The target is a DUF6455 domain-containing protein from Shimia, possibly a single domain of it.

Target sequence: MPDIAKMKRHASLVDTAAARLGIDLEEQALSGALRFDEISDAVLKCMSCTNPDDCAHWLSRNEPVAESPPVYCRNKSLMRRLKEVPA

Starting nanobody, numbered sequentially along the chain: QVQLQESGGGLVQAGGSLRLSCAASGSSFHLLDAGWYRQAPGKLRELVAAILITDTTMYADSVKGRFTISRDNAKNTVYLQMNSLKAEDTAVYYCNAAALIDGRVYGYWGQGTQVTVSS

The predicted pose of the binder on its target:
Amino acid sequence: MPDIAKMKRHASLVDTAAARLGIDLEEQALSGALRFDEISDAVLKCMSCTNPDDCAHWLSRNEPVAESPPVYCRNKSLMRRLKEVPA
Amino acid sequence: QVQLQESGGGLVQAGGSLRLSCAASGSSFHLLDAGWYRQAPGKLRELVAAILITDTTMYADSVKGRFTISRDNAKNTVYLQMNSLKAEDTAVYYCNAAALIDGRVYGYWGQGTQVTVSS
Repeated sequence: MPDIAKMKRHASLVDTAAARLGIDLEEQALSGALRFDEISDAVLKCMSCTNPDDCAHWLSRNEPVAESPPVYCRNKSLMRRLKEVPA
Repeated sequence: QVQLQESGGGLVQAGGSLRLSCAASGSSFHLLDAGWYRQAPGKLRELVAAILITDTTMYADSVKGRFTISRDNAKNTVYLQMNSLKAEDTAVYYCNAAALIDGRVYGYWGQGTQVTVSS
């Protein structure tokens, strides 16, 4: 069985990181720009991240919209693509 | 590998209800995020409802309050309860799911089930 608690934590990090970049993952999925396997894969990639505490700290800063995620983010290619395709 | 099989479609009068089922089968897999898309003739396929591994749900605005997605992990089955059906709900409904196999994520589609709502 996969670690559901860890998956839930990292699903929250992925969602919050996307929001910080101006991306609404729900709207991207509803518009067809984002598939379920891409969402699930993003969560797994985030679970393998070696810097989750730094990511949480980055997310705590009061910025309206960032241009890019931290350089260590395993999902930066996905986030870049989604920033270029507004919902 | 994983196969998805939809069932529960059919002809129903406006105002009626249907329950769609999507049963996943295969060896050595875990279902992750899943949901339902639909496609009417001449239109693009659209996401109707999704249920994530966190049990968070999302719905297209056109179906909010009328459709409910759920899952039974013991049966590897995802359900779509469709109430208060309207003619515009007529479409082929497709199940889509992500599955974890040997540490990797794969996406799968069912073959589709027709839902026809008569006015």

All structures and effects are computed, with each mutant judged by a score for its predicted interface rather than by experiment.

The Y106R mutant, altered in CDR3 of the nanobody, is level with the parent sequence by the score. The tyrosine only grazes target D37, and the arginine keeps no consistent contact with the target. A positive side chain near an aspartate could in principle form a salt bridge, but this position appears too peripheral to supply one. Y106 is retained.

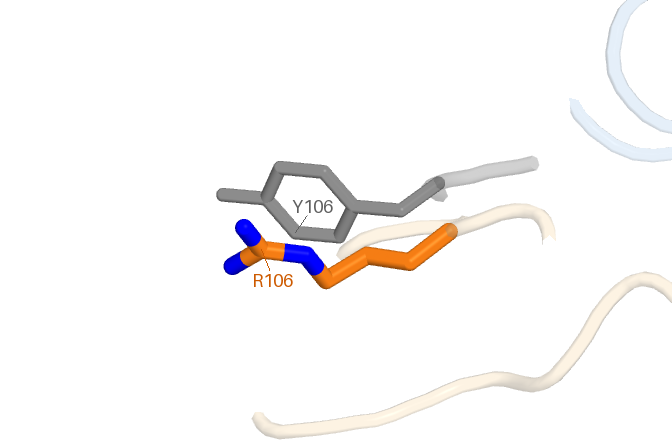
Close-up of Y106R, with the old side chain in gray and the new one in orange; target residues, blue in these views, are too distant to be drawn here. In every panel, a dashed line is a polar contact in that particular model; the discussion ignores those that don't recur across predictions.

L100I+V105F, also in CDR3, is inferior by the score and is discarded. In the parent sequence, L100 rests against target L44, while V105 lies across target D37, S40, D41 and L44, along one face of a helix. The mutant cannot be placed on the target with confidence. A phenyl ring may be too large for the valine's site, or the shifted branch point of isoleucine may fit poorly at 100; the pair does not separate these possibilities.

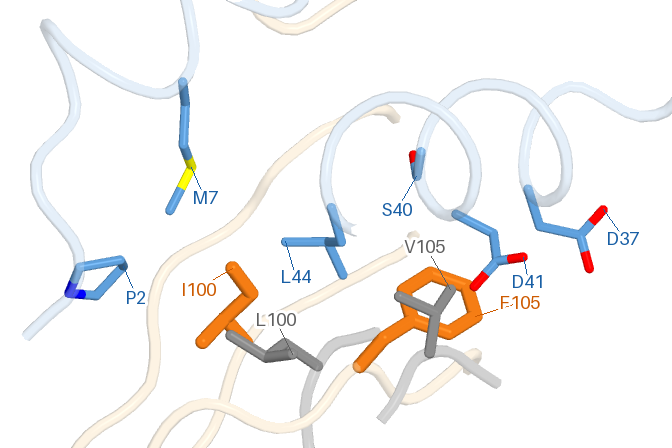
L100I+V105F with target P2, M7, D37, S40, D41 and L44.

With M58F in CDR2, the design is superior by the score. The methionine contacts only target E26, whereas the phenylalanine keeps that contact and also reaches target A29 and L30. A broad, rigid ring probably covers this largely nonpolar helical patch better than a thin, flexible chain does, and it joins framework L47 of the nanobody, which meets the same two residues in the starting design. The mutant becomes the parent sequence.

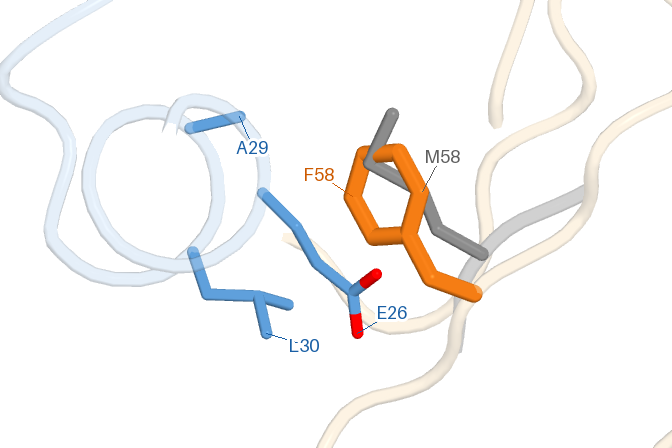
M58F with target E26, A29 and L30.

The CDR2 substitution D55R gives a far inferior score and is not kept. The aspartate sits at the edge of the interface, in marginal contact with target K8, and the arginine mutant has no reliable binding pose. Reversing the charge beside a lysine may turn a weak attraction into repulsion. Since the original contact is so light, an effect on the shape of the loop is also plausible.

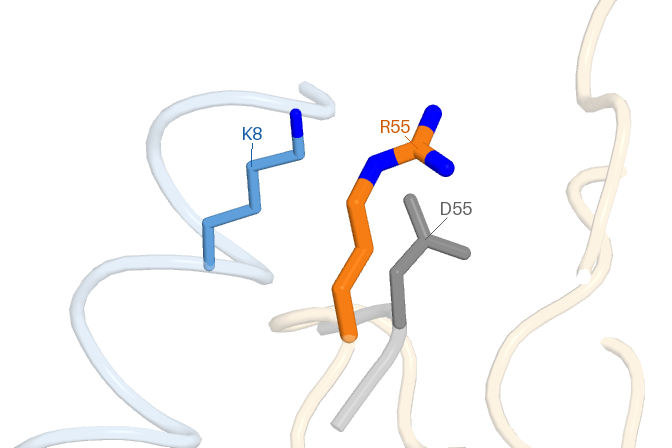
D55R with target K8.

By the score, A98R in CDR3 is also far inferior to the parent sequence. The alanine lies close to target F36, D37 and S40, touching each only lightly, and with arginine there the model finds no convincing placement. The nearby aspartate might seem to invite a positive charge, but the space against the helix is probably too tight for so long a side chain. A98 stays in place.

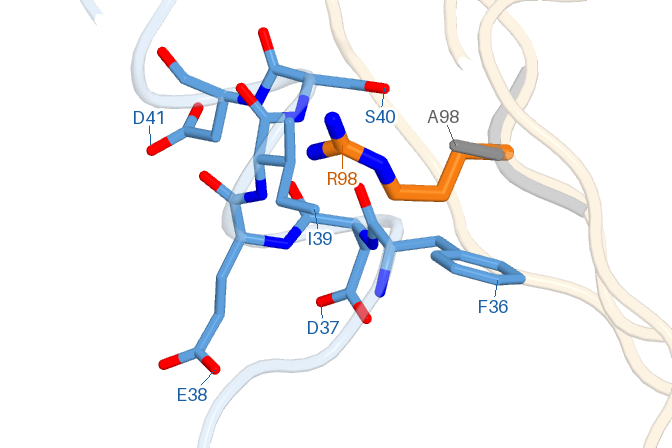
A98R laid onto the earlier design's pose, with target F36, D37, E38, I39, S40 and D41.

G35A+V105W pairs a CDR1 substitution with one in CDR3 and is far inferior by the score. Before the change, G35 just reaches target F36, and V105 sits against target D37, S40 and L44. Afterwards the pose is too uncertain for contacts to be assigned. This result and that of L100I+V105F are consistent with a site at 105 that cannot hold an aromatic ring, although the methyl group added near target F36 could also interfere. Both substitutions are dropped.

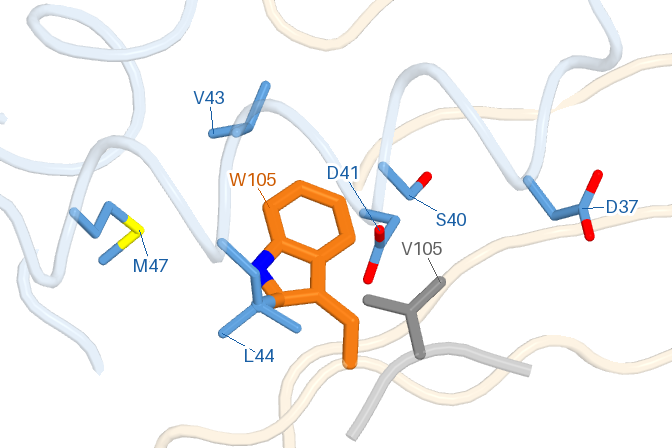
V105W with target D37, S40, D41, V43, L44 and M47.

Combining G35F in CDR1 with Y59D in CDR2 yields an inferior score, and the parent sequence stands. G35 and Y59 originally brush target F36 and L30, respectively. The mutant docks in a different orientation, with F35 lightly touching target M7 and D59 lightly touching target D3 and I4. A ring in place of glycine may obstruct the original approach to F36, and a carboxylate is a poor neighbor for a leucine, so either change could account for the move.

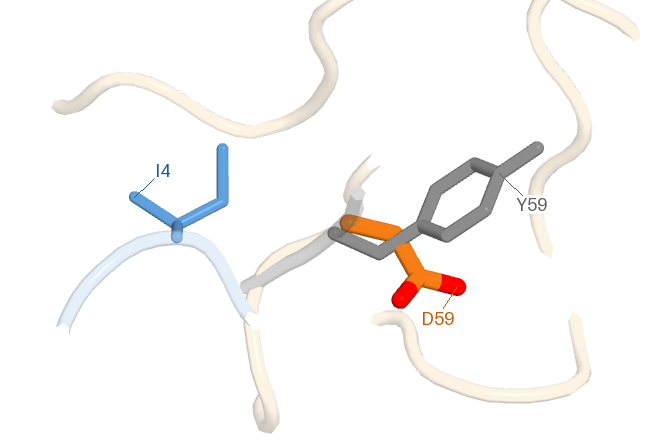
Y59D with target I4, the old binder being laid onto the new pose.

The CDR1 mutant L32Q+D33F proves far inferior by the score. In the parent sequence, L32 contacts target M7 and S40, and D33 lies against target F36 while hydrogen bonding to target S40. No dependable pose is obtained for the mutant. Glutamine puts a polar amide where leucine met a methionine, and phenylalanine cannot accept the serine's hydrogen bond, so both kinds of contact are probably compromised. Neither substitution is carried forward.

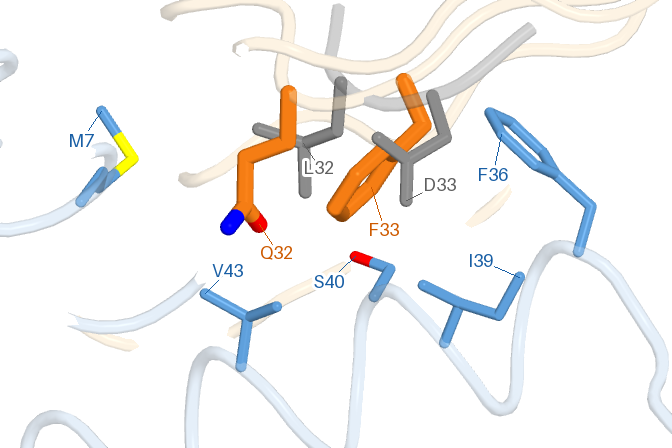
L32Q+D33F with target M7, F36, I39, S40 and V43.

Y59F+V105I is superior by the score and becomes the parent sequence. In CDR2, F59 has the same faint contact with target L30 as the tyrosine had. In CDR3, I105 keeps the valine's contacts with target D37, S40 and L44 and adds target D41, while the nanobody's L100 loses its packing against L44. Isoleucine is one carbon larger than valine and retains its branching, which may fill the site without the crowding suspected for aromatic rings. The visible gain is at 105, but a contribution from Y59F cannot be excluded.

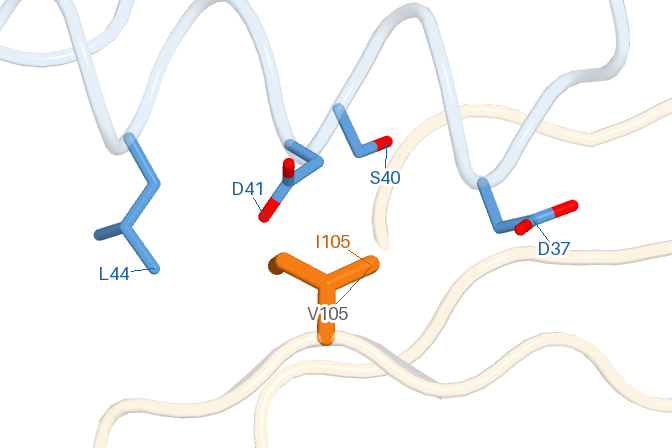
V105I with target D37, S40, D41 and L44.

The score rates T54D, in CDR2, inferior to the new parent sequence, so the threonine remains. T54 rests on target K8, and the aspartate contacts both K8 and A11, with no salt bridge evident. Elsewhere in the nanobody, F58 gains target L25 but loses target L30, and the backbone of F59 forms a hydrogen bond to target E26. These contacts do not clearly explain the decline, though the cost of partly burying a charge could outweigh the additions.

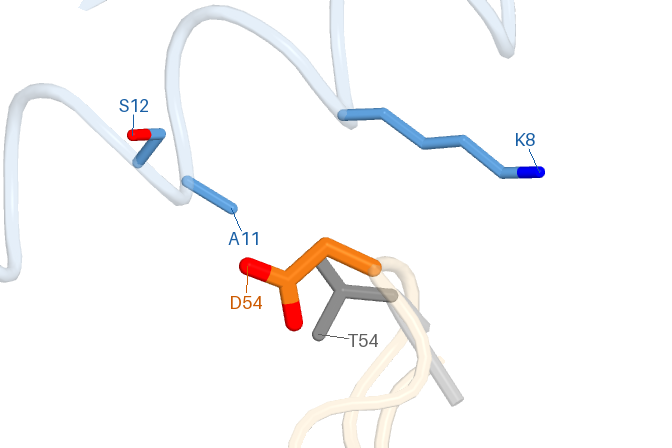
T54D with target K8, A11 and S12.

When I53V accompanies T54D, the mutant is far inferior by the score and is set aside. I53 and T54 of the parent sequence contact the adjacent target residues M7 and K8, and the double mutant has no well-defined pose. The drop exceeds that for T54D alone, suggesting that shortening the side chain against M7 carries a cost of its own.

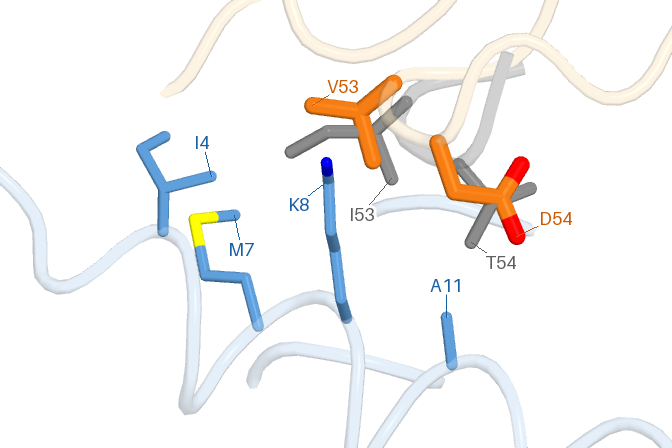
I53V+T54D laid onto the earlier design's pose, with target I4, M7, K8 and A11.

I53V+T56N, likewise within CDR2, ranks as far inferior by the score. The contact of I53 with target M7 and the slight one of T56 with target E26 both disappear, and neither new residue engages the target consistently. The nanobody also shifts, so that its L32, L47 and F58 lose target M7, A29 and L30, respectively. A disturbance in this loop thus seems to spread across the interface. The parent sequence is unchanged.

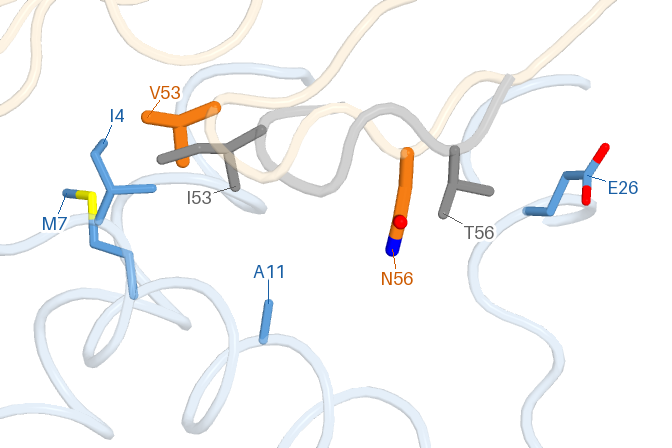
I53V+T56N with target I4, M7, A11 and E26.

For L100E+R104F in CDR3, the score is far inferior, and the pair is rejected. L100, which in this parent sequence lies against target P2, gives way to a glutamate with no persistent contact. Position 104 stays clear of the target as either arginine or phenylalanine. Loss of nonpolar contact with the proline is the more direct explanation, but R104F could act through the conformation of the loop.

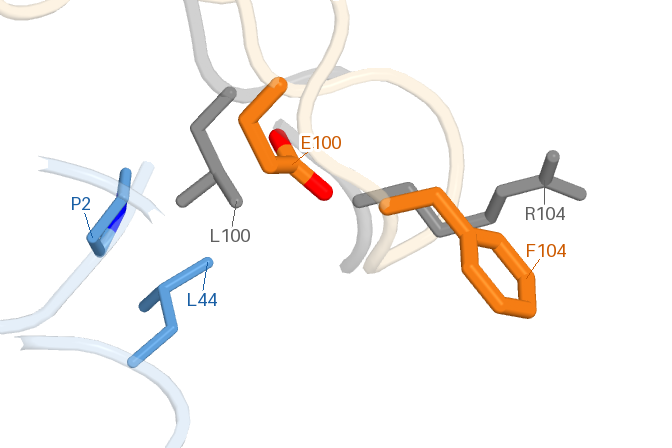
L100E+R104F with target P2 and L44.

On its own, I53V is far inferior by the score and is not adopted. The isoleucine contacts target M7, whereas the valine mutant cannot be docked with any certainty. Removing a single carbon is therefore enough to undo the predicted complex, and could account for much of the decline in both double mutants containing I53V. A close fit against the methionine appears to matter more than hydrophobic character alone.

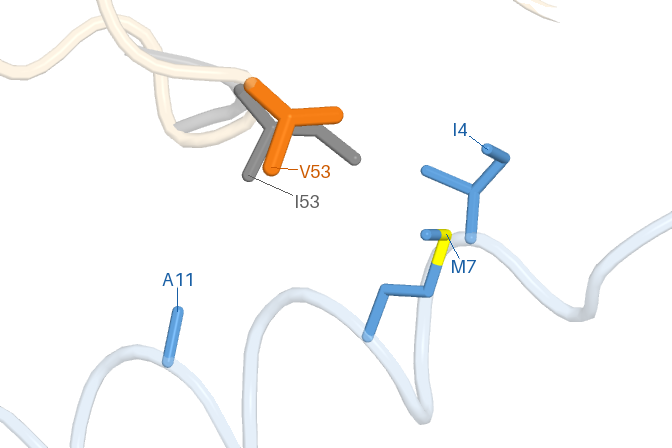
I53V with target I4, M7 and A11.

I53M+L100V, spanning CDR2 and CDR3, emerges far inferior by the score. M53 preserves the contact with target M7 and extends to target S40 and V43, while V100 gives up the leucine's contact with target P2 and only skims target L44. The wider reach at 53 does not rescue the design. Flexible methionine may fit less precisely than isoleucine, valine may be too short at 100, or both. The parent sequence keeps I53 and L100.

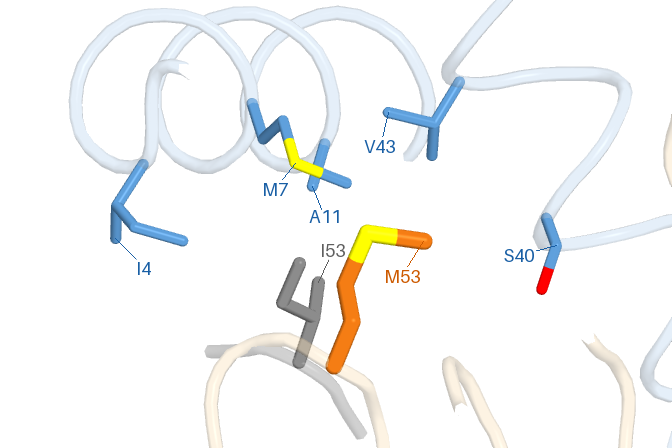
I53M with target I4, M7, A11, S40 and V43.

The F58G mutant is far inferior by the score. It removes the CDR2 ring that covers target E26, A29 and L30, and no trustworthy pose remains. Glycine offers no side chain to this patch and also makes the backbone more flexible. Together with the gain from M58F, the result suggests that broad nonpolar coverage here helps anchor the nanobody. F58 is retained.

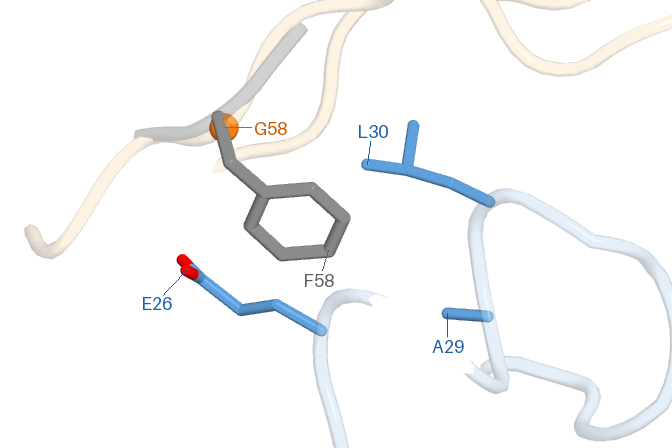
F58G with target E26, A29 and L30.

A98S+G103D, in CDR3, is superior by the score, and both substitutions are kept. A98 of the parent sequence contacts target D37; the serine keeps this contact, adds target F36 and forms a hydrogen bond to target S40. Position 103 barely reaches target L44 as either glycine or aspartate. A hydroxyl seems small enough for the space that arginine probably overfills, and it finds a polar partner there. The contacts point to A98S, although the two substitutions are not tested separately.

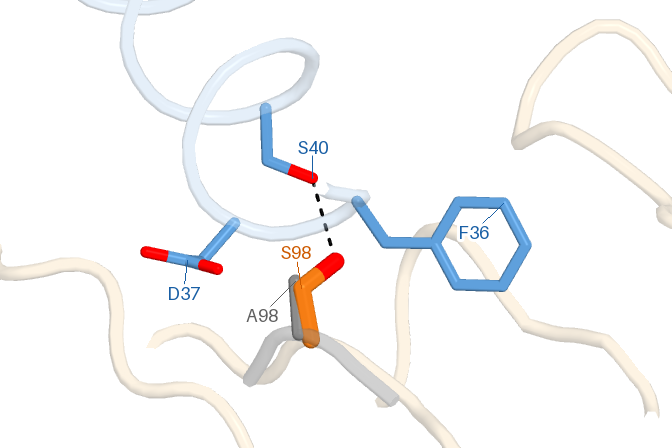
A98S with target F36, D37 and S40.

This mutant is the best design overall. It carries M58F, Y59F, A98S, G103D and V105I, is far superior to the starting nanobody by the score, and has a confidently predicted interface.

Final sequence: QVQLQESGGGLVQAGGSLRLSCAASGSSFHLLDAGWYRQAPGKLRELVAAILITDTTFFADSVKGRFTISRDNAKNTVYLQMNSLKAEDTAVYYCNASALIDDRIYGYWGQGTQVTVSS

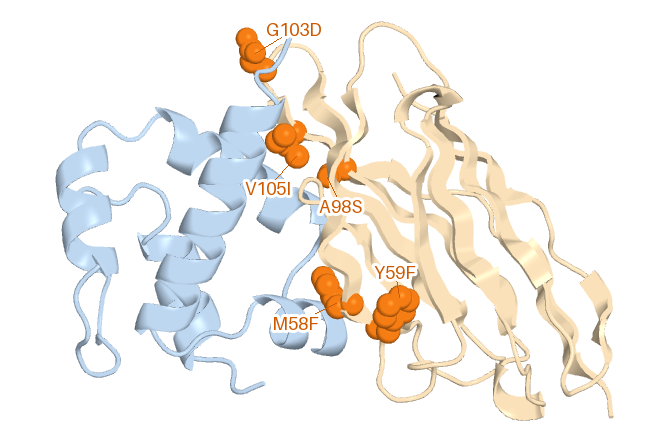
The final complex, with the target in pale blue, the nanobody in pale orange and the side chains that differ from the start as orange spheres.

The predictions favor a binder that fits closely against the target's helices with mostly nonpolar side chains and a few short polar ones. Target F36 is central, surrounded by the nanobody's D33, L47, A50, N96 and S98. Beside it, target S40 hydrogen bonds to D33 and S98, which supports short polar side chains at those two positions. The patch formed by target E26, A29 and L30 suits an aromatic ring at 58, assisted by L47.

Near the target's N terminus, the predictions favor isoleucine at 53 against M7 and A11, leucine at 32 against M7, and threonine at 54 against K8, while the nanobody's H30 meets target P2. In CDR3, leucine at 100 spans target P2 and L44, and a medium-sized branched residue at 105 lies along target D37, S40, D41 and L44. The preferences at 32, 33, 98, 100 and 105 rest wholly or partly on double mutants and are correspondingly less certain.

The predictions disfavor trimming the side chains at 53 or 58, introducing arginine at 55 or 98, and placing aspartate at 54. With the same caveat about paired substitutions, they also disfavor enlarging G35, replacing L100 and putting an aromatic ring at 105. Adding a charge opposite to that of target K8 or D37 brings no predicted benefit at the positions tried, so side-chain size and shape appear to be the better guide on this surface.